# Substitutions in a minibinder against a P-II nitrogen regulatory protein

Target, a P-II family protein from Gammaproteobacteria: MTLQPAYRVSVQVPPEHLQAVQEGICAVEPLRGGHYDRVMWIDAVGEEQFRPLPGAHPGYGRIGELAKVPSVRLVFVLPRDPERLARVIEAGIRPHHPWEVPAIFVDECWIWAPPS

Starting binder, 93 residues: GDLFAFFEDEEQLRRFARGFFKNLLFKIRRRLGDSPEAERIKAKLEAKEPLSEDDYRFLEEGLDRLPASDQRLLRPYFERIVEVFRERRRLRQ

Modelled complex:
């Protein structure tokens, strides 16, 4: 077991789209952790807040009105490989996510894991 | 990687495609409203049933009416998935 360089990826997903986003990610990325794959952390349902401005094409809510919608934080880890990260975002997440601009966060980190 | 590579596994492709079509249909319904065609496609996706050529035409027409940013994102996947499913259907018939 050693510290392995990684990306920690977090995406906010409406609960009714969670499975589609997970399946999208797993179609392009195994998410392996030792003898396990499809490893993800799914937080309890919270809320995402926003107010659409003129020019937005909101998936929910109305221009000028503050909206709060149920949202789940989906977390997973990748090896620190920019090409894999880009593939997961562009092919895994974005085509399956209902929002025009999904909230996606990426942190560089180290994970305590078996070597390769 | 190449988008074409992840369509090598039929089960992976089917799971990816169902999620993709669900999202595409969601965007179409939000933009253009509900319709009998949309309800029929939704029911097929939930039942894991194949989409017909009429279903693909409805989805493509809806995609053409989405915002330009959605069209640029979704059209390459739509065209690729439909192409693969058409070919596999031809081979099975």
């Amino acid at each position: 077991m050693t510290l392995q360089p990684a990306y920690r990826v977090s995406v906010q997903v409406p609960p009714e789209h969670l499975q589609a986003v997970q399946e999208g990610i797993c179609a392009v990325e195994p998410l392996r952790g030792g003898h396990y794959d499809r490893v993800m952390w799914i937080d309890a349902v919270g809320e995402e807040q926003f107010r659409p401005l003129p020019g937005a094409h909101p998936g929910y809510g109305r221009i000028g009105e503050l909206a709060k919608v149920p949202s789940v934080r989906l977390v997973f880890v990748l090896p620190r490989d920019p090409e894999r990260l880009a593939r997961v975002i562009e092919a895994g997440i974005r085509p399956h996510h209902p929002w025009e601009v999904p909230a996606i966060f990426v942190d560089e980190c180290w994970i305590w894991a078996p070597p390769s | 990687g190449d988008l074409f590579a992840f369509f090598e596994d039929e089960e992976q492709l089917r799971r990816f495609a169902r999620g993709f079509f669900k999202n595409l249909l969601f965007k179409i319904r939000r933009r253009l409203g509900d319709s009998p065609e949309a309800e029929r496609i939704k029911a097929k996706l939930e039942a894991k049933e194949p989409l017909s050529e009429d279903d693909y035409r409805f989805l493509e027409e809806g995609l053409d009416r989405l915002p330009a940013s959605d069209q640029r994102l979704l059209r390459p996947y739509f065209e690729r998935i439909v192409e693969v499913f058409r070919e596999r259907r031809r081979l099975r018939q």

The site on the target comprised a helical stretch from H17 to V28, another from R87 to H96, and the loop residues R38, G59, H97, P98 and E100. The binder met it mainly with its second and fifth helices. All structures and binding effects here were computed, and experiments might show otherwise.

## Trial 1: N23A and F26Y

Binder N23 hydrogen-bonded to the target backbone at P95 and H97 and touched H96, while binder F26 lay against target H17, P98 and W99. With both substitutions, the predicted result was a large loss of binding.

No reliable pose emerged. Alanine cannot make asparagine's side-chain hydrogen bonds, and tyrosine's hydroxyl may have crowded its neighbours, but the two effects could not be separated.

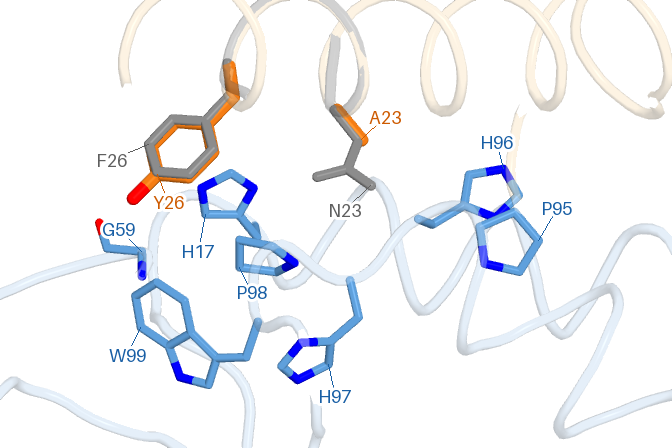
N23A and F26Y laid onto the earlier pose near target H17 and P95 to W99, with old side chains gray, new ones orange and target residues blue. Here and below, any dashes link polar atoms that lie close in one sampled model; the text counts only contacts that most of the models share.

## Trial 2: K48Y

K48, in a binder loop, had no persistent contact with the target. The binder bearing K48Y was predicted to engage the target more tightly than the starting design, and was carried forward.

The tyrosine only grazed target Q19, and binder S69 lost its hydrogen bond to target E100. These contacts did little to explain the gain.

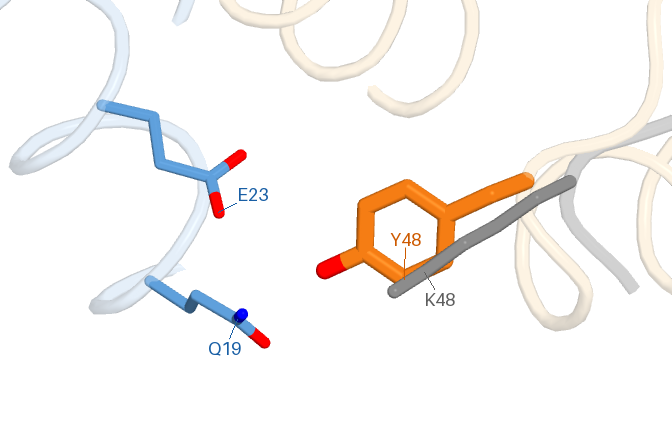
K48Y beside target Q19 and E23.

## Trial 3: K27R and Y77F

Binder K27 touched target P98 and hydrogen-bonded to its backbone. Binder Y77 hydrogen-bonded to the backbone of target E90 and rested on A91 and P95. Predicted affinity stayed about level with the best design so far, and the pair was not adopted.

The pose changed. R27 formed a salt bridge and a hydrogen bond with target E90, though near the like-charged R94, and F77 met target V28, R87 and A91. The new contacts apparently just offset those surrendered.

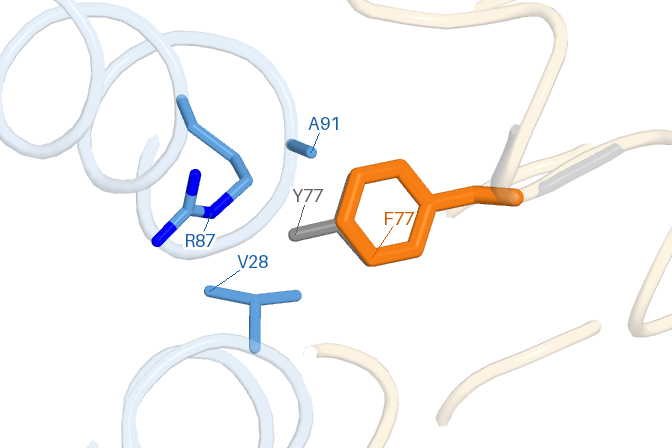
Y77F near target V28, R87 and A91, with the old binder laid onto the new pose.

## Trial 4: L73R

Binder L73 leaned against target R94. The computed verdict on L73R was strongly destabilizing for binding.

The model found no dependable pose. A long, positive side chain probably suited this spot poorly, beside an arginine whose hydrocarbon stem could offer leucine a nonpolar surface.

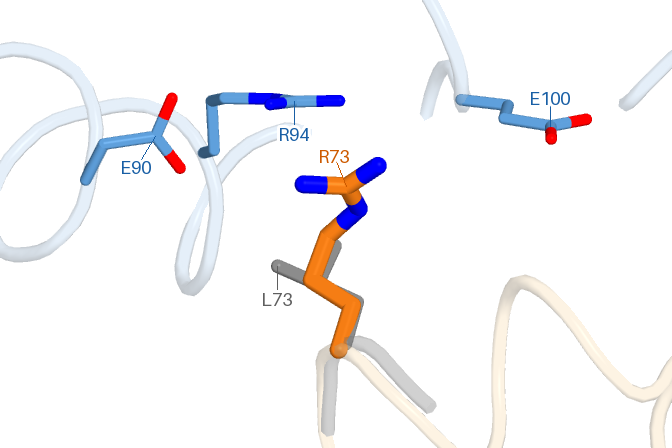
L73R among target E90, R94 and E100.

## Trial 5: R18L and K27V

Binder R18 brushed target Q19, and binder K27 held target P98 through contact and a backbone hydrogen bond. Together these substitutions brought a large predicted loss of affinity.

The complex could not be modelled with confidence. Valine lacks lysine's reach and hydrogen-bonding tip, a plausible cause, although neither substitution was tried alone.

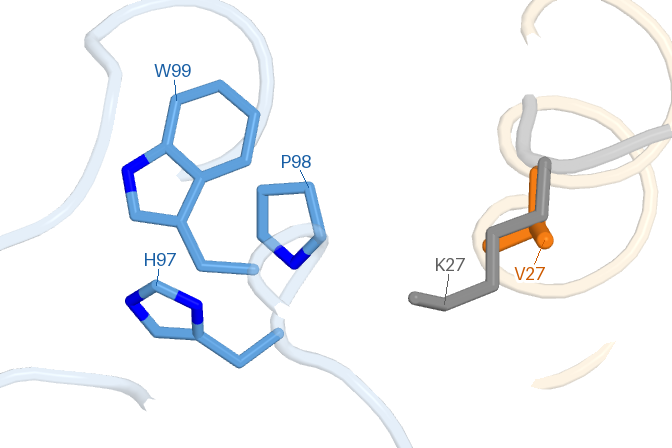
K27V laid onto the earlier pose, beside target H97, P98 and W99.

## Trial 6: R15N and R18L

Binder R15 sat close to the like-charged target R38, and binder R18 lightly touched target Q19. The variant behaved in the model as a weaker binder than the best design so far.

N15 met target E23, L18 made no lasting contact, and binder Q12 lost its hold on target A27. Any relief from charge repulsion was apparently outweighed. Since a pose survived with R18L here, suspicion for the previous trial leaned toward K27V.

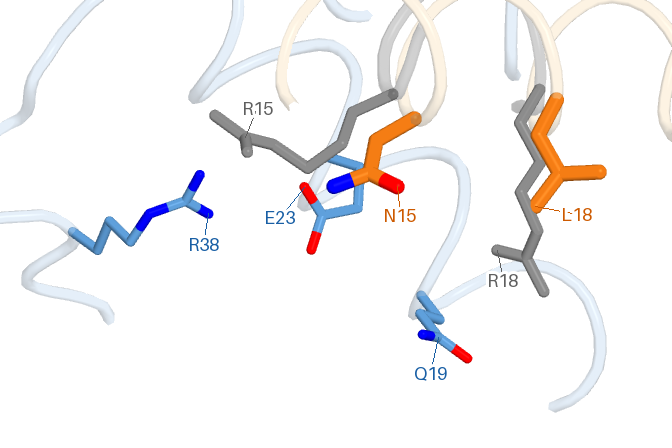
R15N and R18L near target Q19, E23 and R38.

## Trial 7: F6I and F16Y

Binder F6 touched target V28 and R87. Binder F16 lay against target A27, V28 and H96, with its backbone hydrogen-bonded to H96. The predicted result was an improvement in binding, and both substitutions were carried forward.

I6 retained the V28 contact. Y16 also reached target G24 and A91, hydrogen-bonding to the A91 backbone, and the backbone bond to H96 now came from binder F20. Either substitution might have supplied the gain.

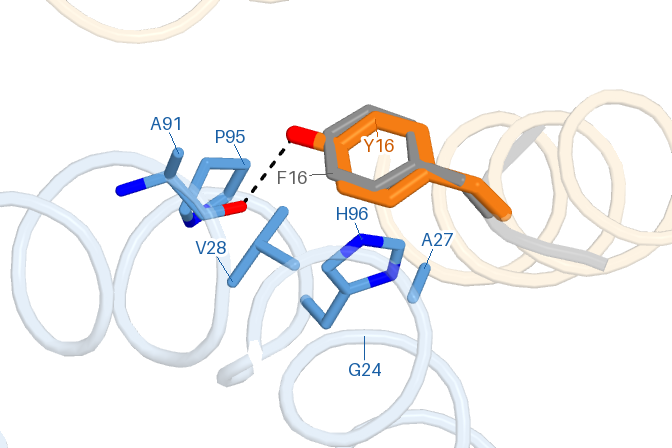
F16Y among target G24, A27, V28, A91, P95 and H96.

## Trial 8: Y16K and F20L

Binder Y16 filled the patch between the two target helices, while binder F20 rested on target P95 and H96. The variant was predicted to engage the target far less tightly than the best design so far.

No trustworthy pose remained. Removing two neighbouring rings and putting a charge on a largely nonpolar patch probably undermined the centre of the interface.

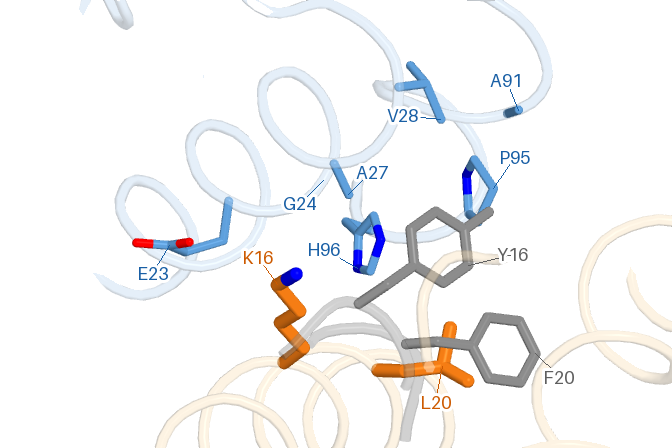
Y16K and F20L near target G24, A27, V28, A91, P95 and H96.

## Trial 9: R15M and Y16F

Binder R15 now formed a salt bridge with target E23 but remained close to R38, and binder Y16 hydrogen-bonded to the backbone of target A91. Predicted affinity rose, and the pair was kept.

M15 spread across target E23, C26, A27 and R38, while F16 kept most of the ring contacts. Binder E11 gained a salt bridge with target R38, binder R18 gained one with E23, and the backbone of binder G19 hydrogen-bonded to E23. A long, neutral side chain at 15 may have left both target charges available to other partners, though it was not tested alone.

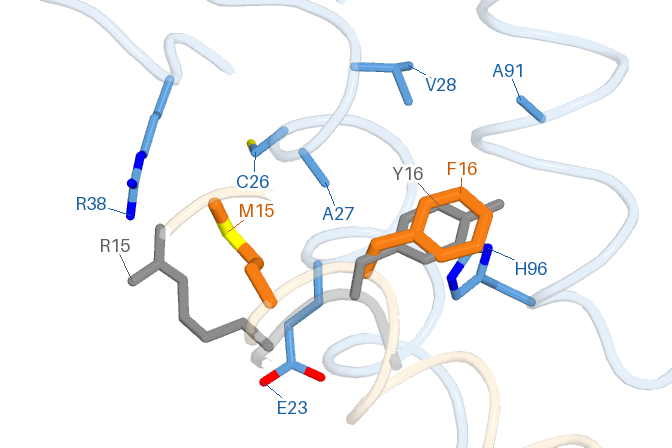
R15M and Y16F near target E23, C26, A27, V28, R38, A91 and H96.

## Trial 10: E53D

E53, in the binder's fourth helix, made no regular contact with the target. E53D was computed to be roughly neutral for binding and was not retained.

Aspartate kept the charge and likewise stayed off the target. Binder L3 lost contact with target R87, at little apparent cost.

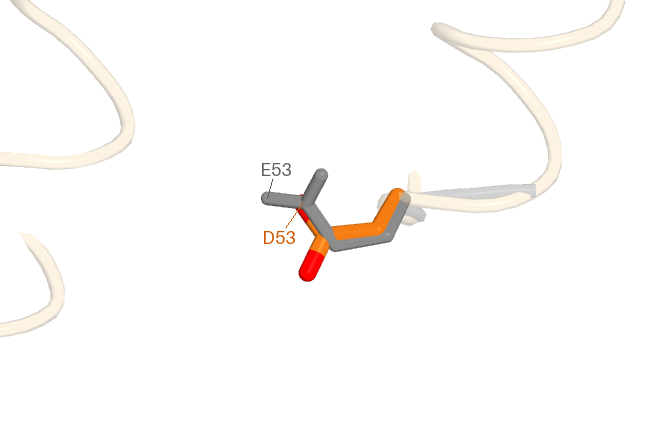
E53D, with no target residue close enough to be drawn.

## Trial 11: L3P and R30Y

Binder L3 touched target R87 and A91, and binder R30 lay against target G59 and hydrogen-bonded to its backbone. The substitutions gave a predicted loss of affinity.

P3 no longer held the target, and Y30 touched G59 without the hydrogen bond. Bonds from binder G19, F20 and K22 to target E23, H96 and Q19, respectively, also disappeared. Proline may have disturbed the first helix, but tyrosine could equally have been responsible.

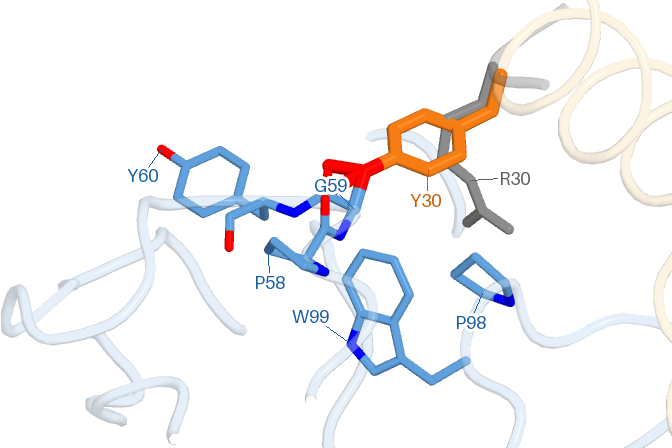
R30Y beside target P58, G59, Y60, P98 and W99.

## Trial 12: L73F

Binder L73 now rested on both R94 and P95 of the target. In the model, L73F behaved as a weaker binder than the best design so far.

Phenylalanine touched the same residues, but binder G19 and F20 lost their backbone hydrogen bonds, and binder K27 lost its close fit against target P98. The ring may have nudged the binder out of register. Together with L73R, this suggested that size mattered here as well as charge.

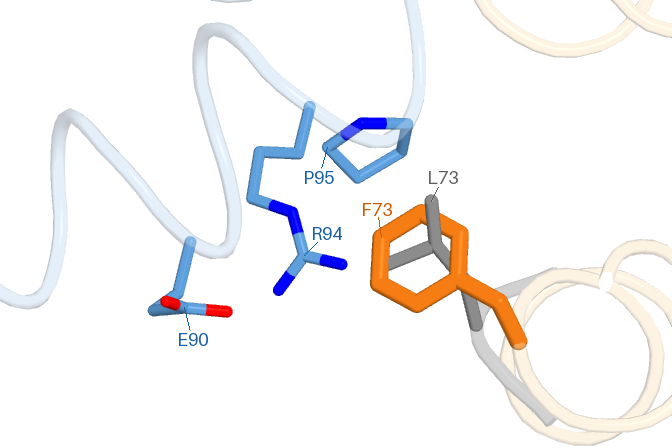
L73F beside target E90, R94 and P95.

## Trial 13: Q12N and D64S

Binder Q12 only skimmed target A27, and binder D64 had no stable target contact. The predicted result was better binding, and both substitutions were carried forward.

N12 settled against A27, while S64 stayed clear of the target. The shorter amide may have fitted more snugly, but an indirect benefit from D64S could not be excluded.

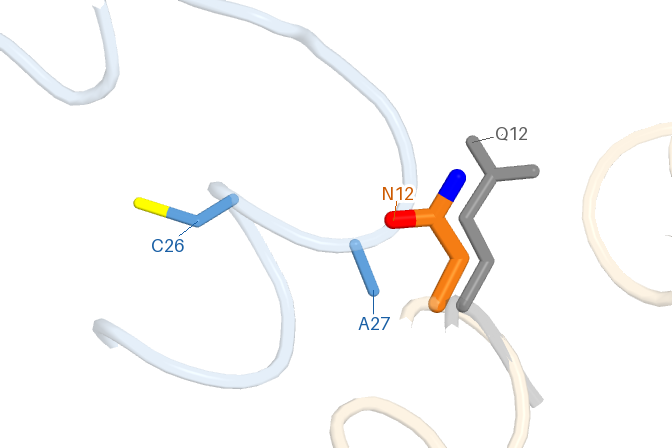
Q12N beside target C26 and A27.

## Trial 14: F16W

Binder F16 lay against target A27, V28, A91 and H96. The binder bearing F16W was predicted to engage the target much less tightly than the best design so far.

Tryptophan hydrogen-bonded to the backbone of target A91 and reached G24 and P95, but left V28. Binder G19, N23 and L73 lost interactions with target E23, H97 and P95, respectively. The double ring was probably too bulky for a space that had accepted phenylalanine and tyrosine.

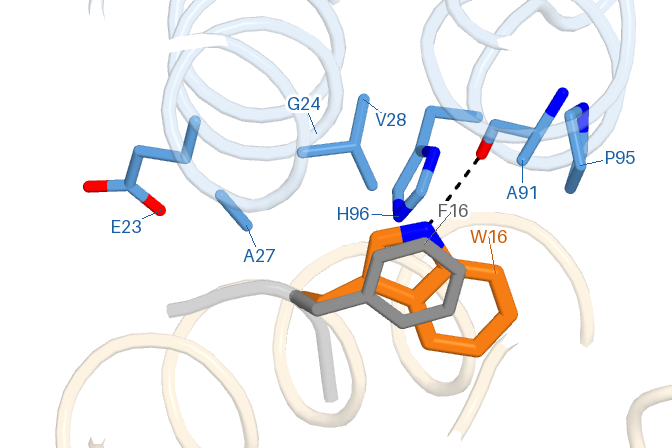
F16W among target G24, A27, V28, A91, P95 and H96.

## Trial 15: F16V and R18Y

Binder F16 occupied the patch around target V28 and H96, and binder R18 formed a salt bridge with target E23. Predicted affinity fell sharply for this pair.

No convincing pose was found. Valine probably underfilled the patch, and tyrosine could not replace the salt bridge; either loss might have dominated.

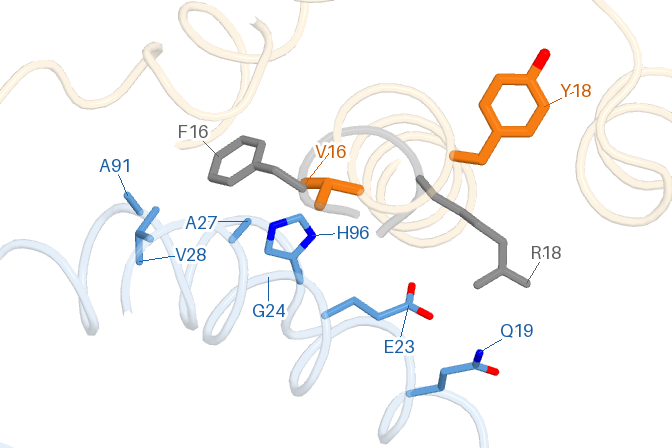
F16V and R18Y near target Q19, E23, A27, V28, A91 and H96.

## Trial 16: K22T

Binder K22 hydrogen-bonded to target Q19. The computed verdict on K22T was stabilizing for binding, and it was kept.

Threonine gave up that bond and nestled against target A20. Binder R18 gained close contact with target E23, and binder F20 with H96, suggesting that the shorter side chain let the helix seat more closely.

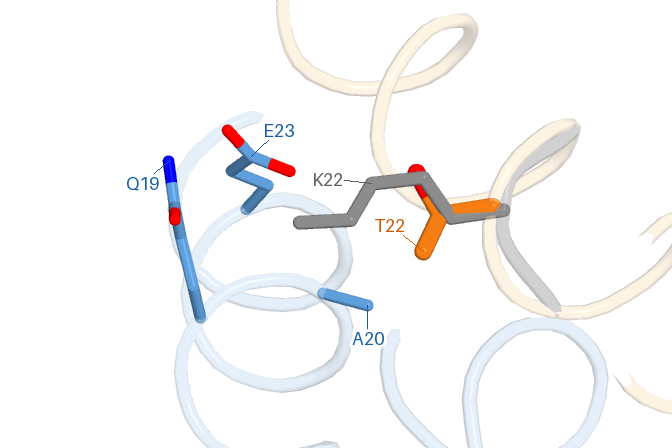
K22T beside target Q19, A20 and E23.

## The final design and what the target favors

The best design overall came from trial 16. It carried F6I, Q12N, R15M, K22T, K48Y and D64S, and was predicted to bind far better than the starting design, with a confidently modelled interface.

Final binder: GDLFAIFEDEENLRMFARGFFTNLLFKIRRRLGDSPEAERIKAKLEAYEPLSEDDYRFLEEGLSRLPASDQRLLRPYFERIVEVFRERRRLRQ

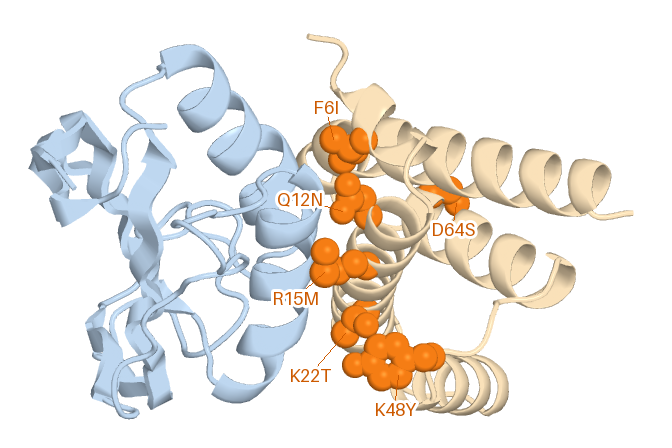
The whole final complex, with the target pale blue, the binder pale orange and side chains that differ from the start as orange spheres.

The predictions favored a nonpolar centre with a single aromatic ring at binder position 16, against target A27, V28, A91 and H96. Binder F20, L73, L74 and Y77 gathered around target P95, and leucine fared better at 73 than either larger alternative.

Around this centre, the favored design kept binder N23 and K27 hydrogen-bonded to the target backbone from P95 to P98, with F26 against target H17 and P98. It placed neutral methionine at 15, flanked by salt bridges from binder E11 to target R38 and binder R18 to target E23. Short side chains at 12 and 22 fitted against target A27 and A20, and tyrosine at 48 hydrogen-bonded to target Q19. Many of these preferences rested on paired substitutions and remained tentative.

The predictions argued most directly against tryptophan at 16 and arginine or phenylalanine at 73. Less directly, they disfavored a small or charged residue at 16, and the removal of hydrogen-bonding side chains at 23 and 27.